# Editing an antibody Fv against a SnoaL-like domain-containing protein

The target was a SnoaL-like domain-containing protein from an Actinomycetes bacterium.

Target sequence: MMAHMKPIETAKRYIELFNARKFTEMGELFAEDSLWESPSDTPATRGRDAIIDRYSAMAETITDMQMTDARFYELDNVVIVEMQTSNPDGPVGRVVDVFDIDNEGRISRMTGYAGPPRLS

Starting Fv, numbered sequentially along each chain: VH: EVQLVQSGAEVKKPGESLKISCKGSGYKFRHHFIGWVRQMPGKGLEWMGVIDLFFSQTRYSPSFQGQVTISADKSISTAYLQWSSLKASDTAMYYCARAQLSFLYVPSYYYLAVWGKGTTVTVSS VL: QSVLTQPPSASGTPGQRVTISCSGSSSNIGGSYVYWYQQLPGTAPKLFIYRNSRRPSGVPDRFSGSKSGTSASLAISGLRSEDEADYYCAANDVSLRVFVFGTGTKVTVL

Modelled complex:
């Protein structure tokens, strides 16, 4: 068995790489035939290369966004992360990502949910 | 420089078909959304619909569903608005606009950031 | 069709503050972001406010936006003759999954 990270470590690395805009390196966290689902109003994206392209497209449409204040919940091979997003102009929204991690420590499925910023 | 260049003014008769265009330049066309907006003479702005060029999906205003077709040719960075049979009430200014997402993952949260100059369509007998 | 309600007109003298209201519902203004567009006569609309209160580069800071509940407001402080235009609020409607414009407000500088 190749060395692999715990599921929560993979999710933490994902957030670090997203925030650093290192999308090629972030794509390596995904299994080659992984599935990325976003909120119910978009089609799923299958495959590592397509996922990288989709993140690149999002970066062009939302500048300087950072995922912050992450709260992690791990059970077996599933990690749930609730976090806030912001850019220099202020809060942008909230995100919940659900990661399914395979036996090699890679993301086999990621489902993202987003909503408006937290109310204070 | 991001630009949207719309096709020229059209004078048509009721019952004729029409396809007007919106060519994007200065950005990766396939990564963005293009929306269409109608403005009837002396009236306000009406959202007609949007095309998501990444997923090749369209969404229409209920008022325009079945009345027009929104499409695109990514190979030439061009979006289209099309009628199969024009009515006199289709006389209006038609704008295309490039959308920007308001936040991550939710393409239904967008705004129309960059606008074309518009295409005047006149439909009269 | 969903629509946001604005007063048909507003006016002021140079230097005054003019406020334009925009009324919607919990499914649009209440549940999403508000945007504002300026349309000078004979031209395409231009984005002046996005995400309730943010100004794009090049928009003067005398334009400000705010949102409370299901209503939004655009304020123009230090009114100038070049501000005479039509102003439209807009929002996403999360229930219908559409984009909606307001009815428009003509601002006149007296």
């Amino acid at each position: 068995m190749m060395a692999h990270m715990k599921p929560i470590e993979t999710a933490k690395r994902y957030i670090e790489l997203f925030n650093a805009r290192k999308f090629t390196e972030m794509g390596e966290l995904f299994a080659e035939d992984s599935l990325w689902e976003s909120p119910s109003d978009t089609p799923a994206t299958r495959g590592r290369d397509a996922i990288i392209d989709r993140y690149s497209a999002m970066a062009e449409t939302i500048t300087d966004m950072q995922m912050t204040d992450a709260r992690f919940y791990e059970l077996d091979n599933v990690v749930i992360v609730e976090m806030q997003t912001s850019n220099p102009d202020g809060p942008v929204g909230r995100v919940v990502d659900v990661f399914d991690i395979d036996n090699e420590g890679r993301i086999s499925r990621m489902t993202g949910y987003a909503g408006p910023p937290r109310l204070s | 420089e991001v630009q949207l260049v719309q096709s020229g003014a059209e004078v048509k008769k009721p019952g004729e078909s029409l396809k007007i265009s919106c060519k994007g330049s200065g950005y990766k066309f396939r990564h963005h959304f293009i929306g269409w907006v109608r403005q009837m003479p002396g009236k306000g702005l009406e959202w007609m619909g949007v095309i998501d060029l990444f997923f090749s999906q369209t969404r229409y205003s209920p008022s325009f569903q079945g009345q027009v077709t929104i499409s695109a040719d990514k190979s030439i960075s061009t979006a289209y608005l099309q009628w199969s049979s024009l009515k006199a009430s289709d006389t209006a200014m038609y704008y295309c606009a490039r959308a920007q997402l308001s936040f991550l993952y939710v393409p239904s949260y967008y705004y129309l950031a960059v606008w074309g100059k518009g295409t005047t369509v006149t439909v009269s007998s | 069709q969903s629509v946001l309600t604005q007063p048909p007109s507003a006016s002021g003298t140079p230097g005054q503050r003019v406020t334009i209201s925009c009324s919607g519902s919990s499914s649009n203004i209440g549940g999403s972001y508000v945007y504002w567009y300026q349309q000078l006569p004979g031209t395409a609309p231009k984005l002046f406010i996005y995400r309730n209160s943010r100004r794009p580069s090049g928009v003067p800071d005398r334009f400000s936006g705010s949102k409370s509940g299901t209503s939004a407001s655009l304020a123009i402080s230090g009114l100038r003759s070049e501000d005479e235009a039509d102003y439209y609020c807009a929002a996403n409607d999360v229930s219908l999954r559409v984009f909606v414009f307001g009815t428009g407000t003509k601002v006149t500088v007296l």

Nothing was measured in a laboratory: the structures were predicted, and each effect was judged by the prediction model's score for the interface.

1. The first mutant combined heavy-chain L104G/Y105L with light-chain R97F, and it was inferior to the starting design by the score. In CDR-H3, L104 had rested against target F18, M58 and I62. Its neighbour Y105 had hydrogen-bonded to target Y14 and D97 while lying among W36, V95 and other residues, and light-chain R97 had formed a salt bridge with target D41. The mutant could not be placed reliably, so its contacts were unknown. Removing a hydrophobic side chain, a hydrogen-bonding ring and a charge could each have hurt, and the starting design remained the running best.

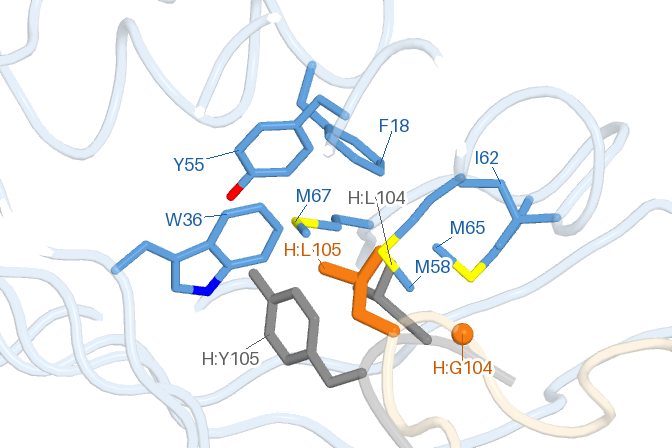
Heavy-chain L104G/Y105L near target F18, W36, M58 and I62, with old side chains in gray, new ones in orange and target residues in blue. Throughout, dashed lines are the polar contacts of just the one model drawn; the description keeps to bonds found in a majority of the models.

2. Heavy-chain F54E/Q57V was also inferior by the score and was dropped. In CDR-H2, F54 had lain against target D53 and R54, and Q57 against target P43. The model found no dependable arrangement for this mutant. A glutamate at position 54 would give up the ring's broad surface and bring a negative charge near target D53, a plausible cost, although the valine may have contributed too.

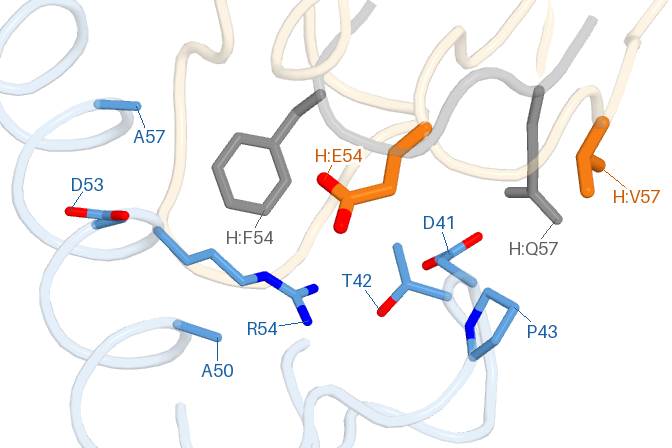
Heavy-chain F54E/Q57V near target P43, D53 and R54.

3. Heavy-chain R30F/F103L with light-chain R51K left the score about level. Heavy-chain R30 lost its salt bridge to target D53, which the phenylalanine only grazed. Heavy-chain L103 kept the old contact with target G115 but not A114, while Y105 in the same loop gained one with target Y113. Light-chain R51 had merely brushed target N87 and V92, and lysine brushed V92 alone. The salt bridge therefore seemed dispensable, unless another change offset its loss. None of the edits was kept.

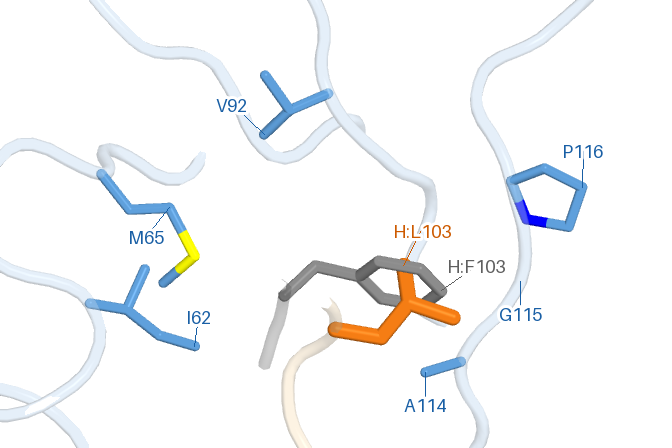
Heavy-chain F103L near target A114, G115 and P116.

4. With heavy-chain L104F and light-chain Y50G, the score was again comparable to that of the running best. The phenylalanine retained leucine's contacts with target F18, M58 and I62 and also reached M65, M67 and T85, while heavy-chain F103 lost touch with target A114. Light-chain position 50, in the framework, made no consistent contact with either side chain. The largely hydrophobic pocket apparently had room for a ring, but the extra contacts came with no net benefit, and both edits were set aside.

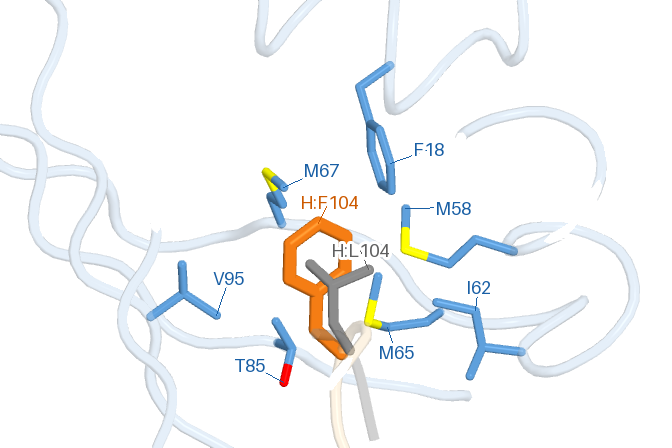
Heavy-chain L104F among target F18, M58, I62, M65, M67 and T85.

5. Heavy-chain F54Y/S102T/V106E was superior by the score and became the running best. Y54 preserved the ring's packing against target D53 and R54, extended it to A57, and added hydrogen bonds to D53 and the backbone of R54. In CDR-H3, T102 skimmed target V92 where serine had had no lasting partner, and E106 exchanged valine's contact with target A114 for a faint one with S40. Along the same loop, Y105 gained target Y113, F103 lost target A114 and L104 lost target F18. Adding a hydroxyl while keeping the ring looked the likeliest source of the gain, but the edits were not tested separately. All three were carried forward.

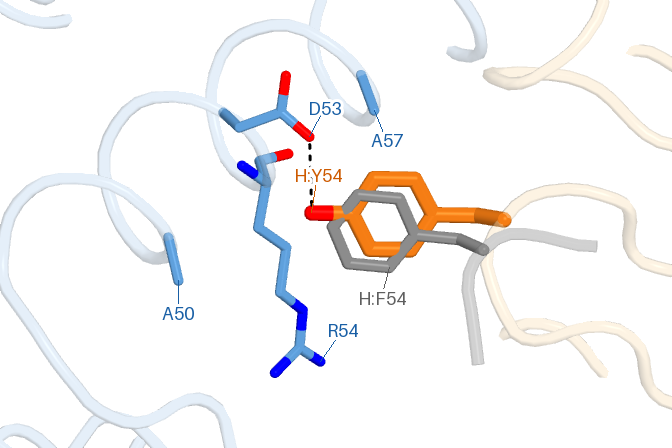
Heavy-chain F54Y beside target D53, R54 and A57.

6. Light-chain Y50K made no appreciable difference to the score. Neither tyrosine nor lysine engaged the target steadily, although heavy-chain L104 regained its contact with target F18. Together with the earlier glycine, this suggested that the framework position mattered little to the interface. The tyrosine stayed.

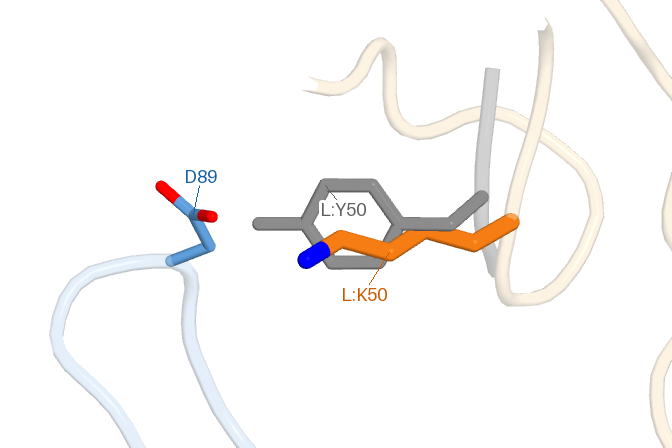
Light-chain Y50K shown with target D89.

7. Heavy-chain Y54V/Y105W together with light-chain Y33M was far inferior by the score. Heavy-chain Y54 had supplied hydrogen bonds and packing at target D53 and R54, and heavy-chain Y105 had bonded to target D97 from among W36, M58 and V95. Light-chain Y33 had only glancing contact with target V92 and P117. No trustworthy complex emerged for the mutant. Valine lacks both ring and hydroxyl, and tryptophan may have been too bulky or unable to reproduce the bond to target D97. Both mutants that replaced heavy-chain Y105 fared poorly, though each carried other edits. The running best was unchanged.

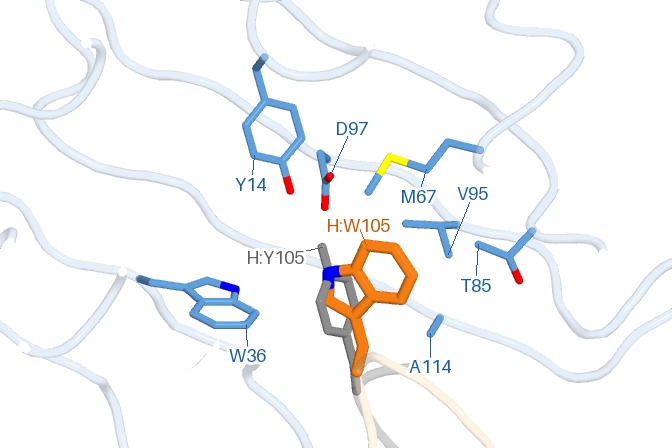
Heavy-chain Y105W among target Y14, W36, V95 and D97.

8. Heavy-chain K28N scored on a par with the running best and was not adopted. The CDR-H1 lysine had leaned on target E60, which the shorter, neutral asparagine scarcely reached. That contact, and the positive charge near it, seemed to contribute little.

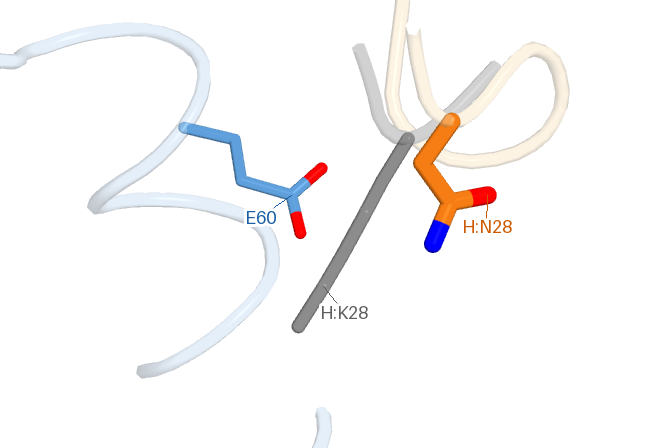
Heavy-chain K28N beside target E60.

9. The single edit heavy-chain F103R gave a mutant far superior by the score, and it became the running best. The phenylalanine had by then been lying against target P116 and P117, whereas arginine settled against V92. Light-chain Y33 gained a hydrogen bond to target N87, and light-chain R51 packed against the same residue. Meanwhile heavy-chain L104 lost target M65, and heavy-chain Y105 lost target Y113. The gain belonged to this edit, but the arginine formed no salt bridge, and its own contact hardly explained so large an effect. A flexible, polar side chain here may have let the light chain sit better against the target.

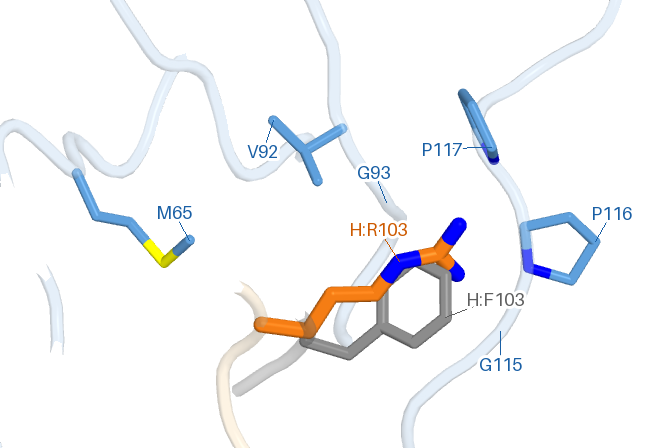
Heavy-chain F103R near target V92, P116 and P117.

10. Heavy-chain E106Q was neither superior nor inferior by the score. Glutamate now touched target A114, and glutamine did the same, while heavy-chain Y105 recovered its contact with target Y113. Because the two side chains are similar in shape, the negative charge at position 106 appeared unimportant. Glutamate was retained.

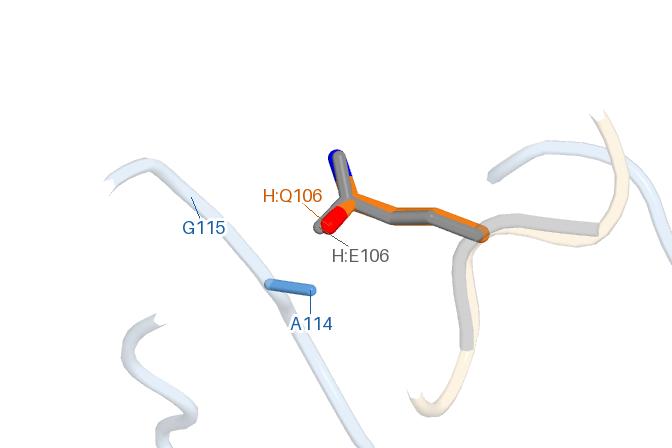
Heavy-chain E106Q beside target A114 and G115.

11. Heavy-chain H31V/F55R proved superior by the score. V31 kept histidine's packing against target A57 and E60 but gave up the hydrogen bond to E60. Where F55 had covered target T42, P43 and R54, arginine stayed on P43 and formed a salt bridge with D41, despite coming close to the positive charge of target R54. Heavy-chain Q57 traded packing on target P43 for a hydrogen bond to the backbone of T42, and the backbone of heavy-chain Y105 bonded to target S40. Light-chain R97 lost its own bridge to target D41, and heavy-chain Y54 its packing on target D53. The new polar network along this target loop plausibly outweighed the losses, though neither edit was isolated. Both entered the running best.

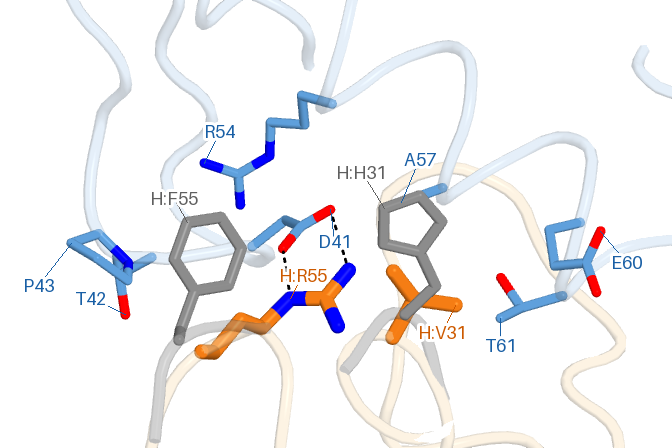
Heavy-chain H31V/F55R near target D41, P43, R54, A57 and E60.

12. By the score, heavy-chain R55F/T102P/E106V was far inferior, and it was discarded. Phenylalanine returned to target T42, P43 and R54 at the cost of the D41 salt bridge, and heavy-chain Q57 slipped from its backbone bond with target T42 back onto P43. Proline lost threonine's faint contacts with target I62, M65 and V92, and valine met target M65 where glutamate had met A114. Heavy-chain Q100 and L101 both lost hydrogen bonds to the backbone of target T61. Proline restricts backbone geometry and may have distorted CDR-H3, compounding the losses in CDR-H2.

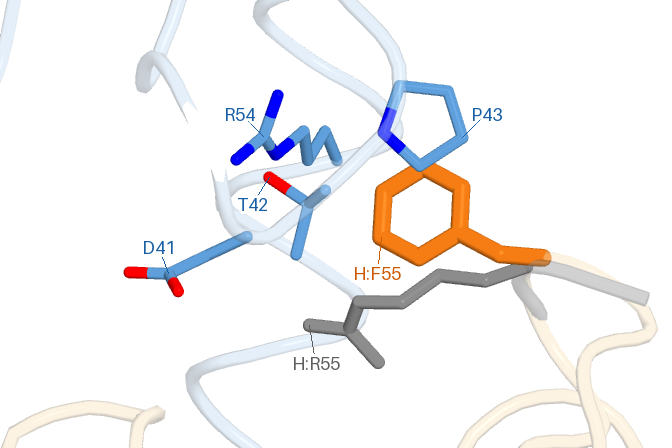
Heavy-chain R55F near target D41, T42, P43 and R54.

13. The score stayed much the same with heavy-chain V31I/L101P, and neither edit was kept. Isoleucine added target T61 to valine's contacts with A57 and E60. Proline, which has no backbone amide hydrogen, lost leucine's backbone bond to target T61 but still lay against T61 and I62. Heavy-chain Q57 gained a hydrogen bond to target T42, and heavy-chain L104 lost target F18. Losing the bond at position 101 was therefore unlikely, by itself, to explain the previous mutant's large drop.

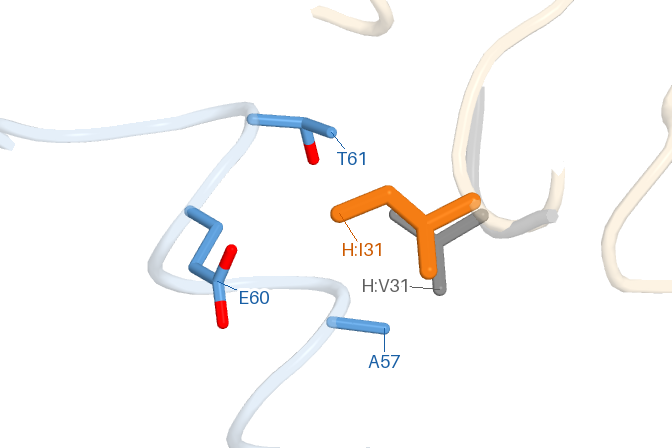
Heavy-chain V31I beside target A57, E60 and T61.

14. Heavy-chain K28R roughly matched the running best by the score and was not carried forward. Lysine had simply rested on target E60, while arginine added salt bridges to D53 and E60 and a hydrogen bond to S56. These richer contacts did not explain the flat result. As asparagine had also changed little, this position may have been exposed enough for water to compete with its polar interactions.

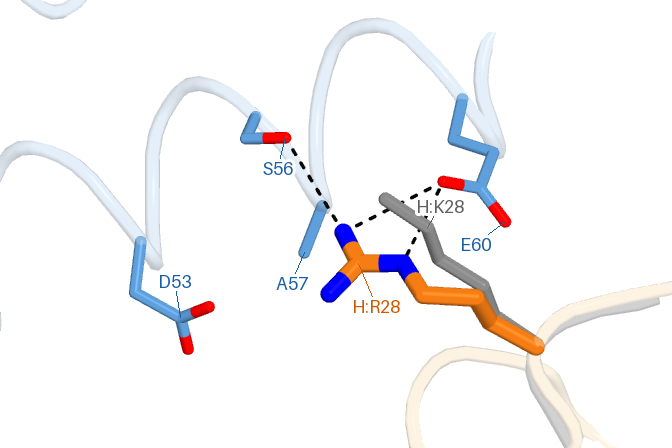
Heavy-chain K28R near target D53, S56 and E60.

The overall best was mutant 11, far superior to the starting design by the score and with a confidently predicted interface. It carried heavy-chain H31V/F54Y/F55R/S102T/F103R/V106E and an unchanged light chain.

Final sequence: VH: EVQLVQSGAEVKKPGESLKISCKGSGYKFRVHFIGWVRQMPGKGLEWMGVIDLYRSQTRYSPSFQGQVTISADKSISTAYLQWSSLKASDTAMYYCARAQLTRLYEPSYYYLAVWGKGTTVTVSS VL: QSVLTQPPSASGTPGQRVTISCSGSSSNIGGSYVYWYQQLPGTAPKLFIYRNSRRPSGVPDRFSGSKSGTSASLAISGLRSEDEADYYCAANDVSLRVFVFGTGTKVTVL

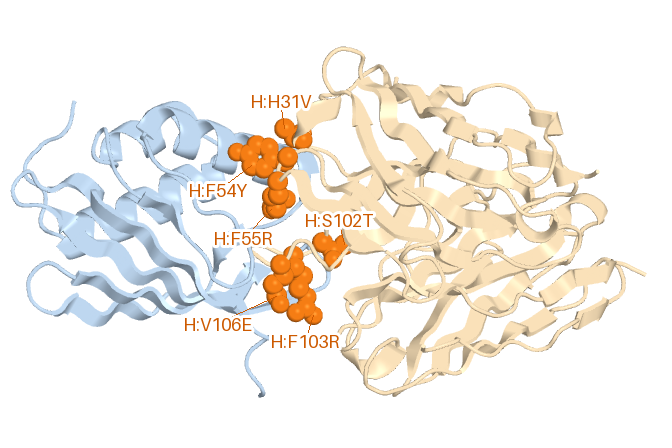
The whole final complex, with the target in pale blue, the binder in pale orange and side chains that differ from the start as orange spheres.

Against this target, the predictions favored a CDR-H3 that filled the hydrophobic pocket. Heavy-chain position 104 accepted leucine or phenylalanine against target F18 and M58, while tyrosine at 105 offered a ring to target W36 and V95 and a hydrogen bond to D97. Arginine at heavy-chain 103 gave the only gain traced to a single edit. In the final model, light-chain Y33 bonded to target N87, and light-chain R51 and R54 paired with acidic target loops at D64 or D89. In CDR-H2, the favored designs had tyrosine at 54 to bond with target D53 and R54, and arginine at 55 to pair with target D41, though both arrived with other edits.

The predictions disfavored combinations that removed the ring at heavy-chain 54, replaced heavy-chain Y105, or put proline at heavy-chain 102 while reverting 55 and 106. They were largely indifferent to the edits at heavy-chain 28 and light-chain 50 and to the charge at heavy-chain 106, and added contacts alone did not ensure stronger predicted binding.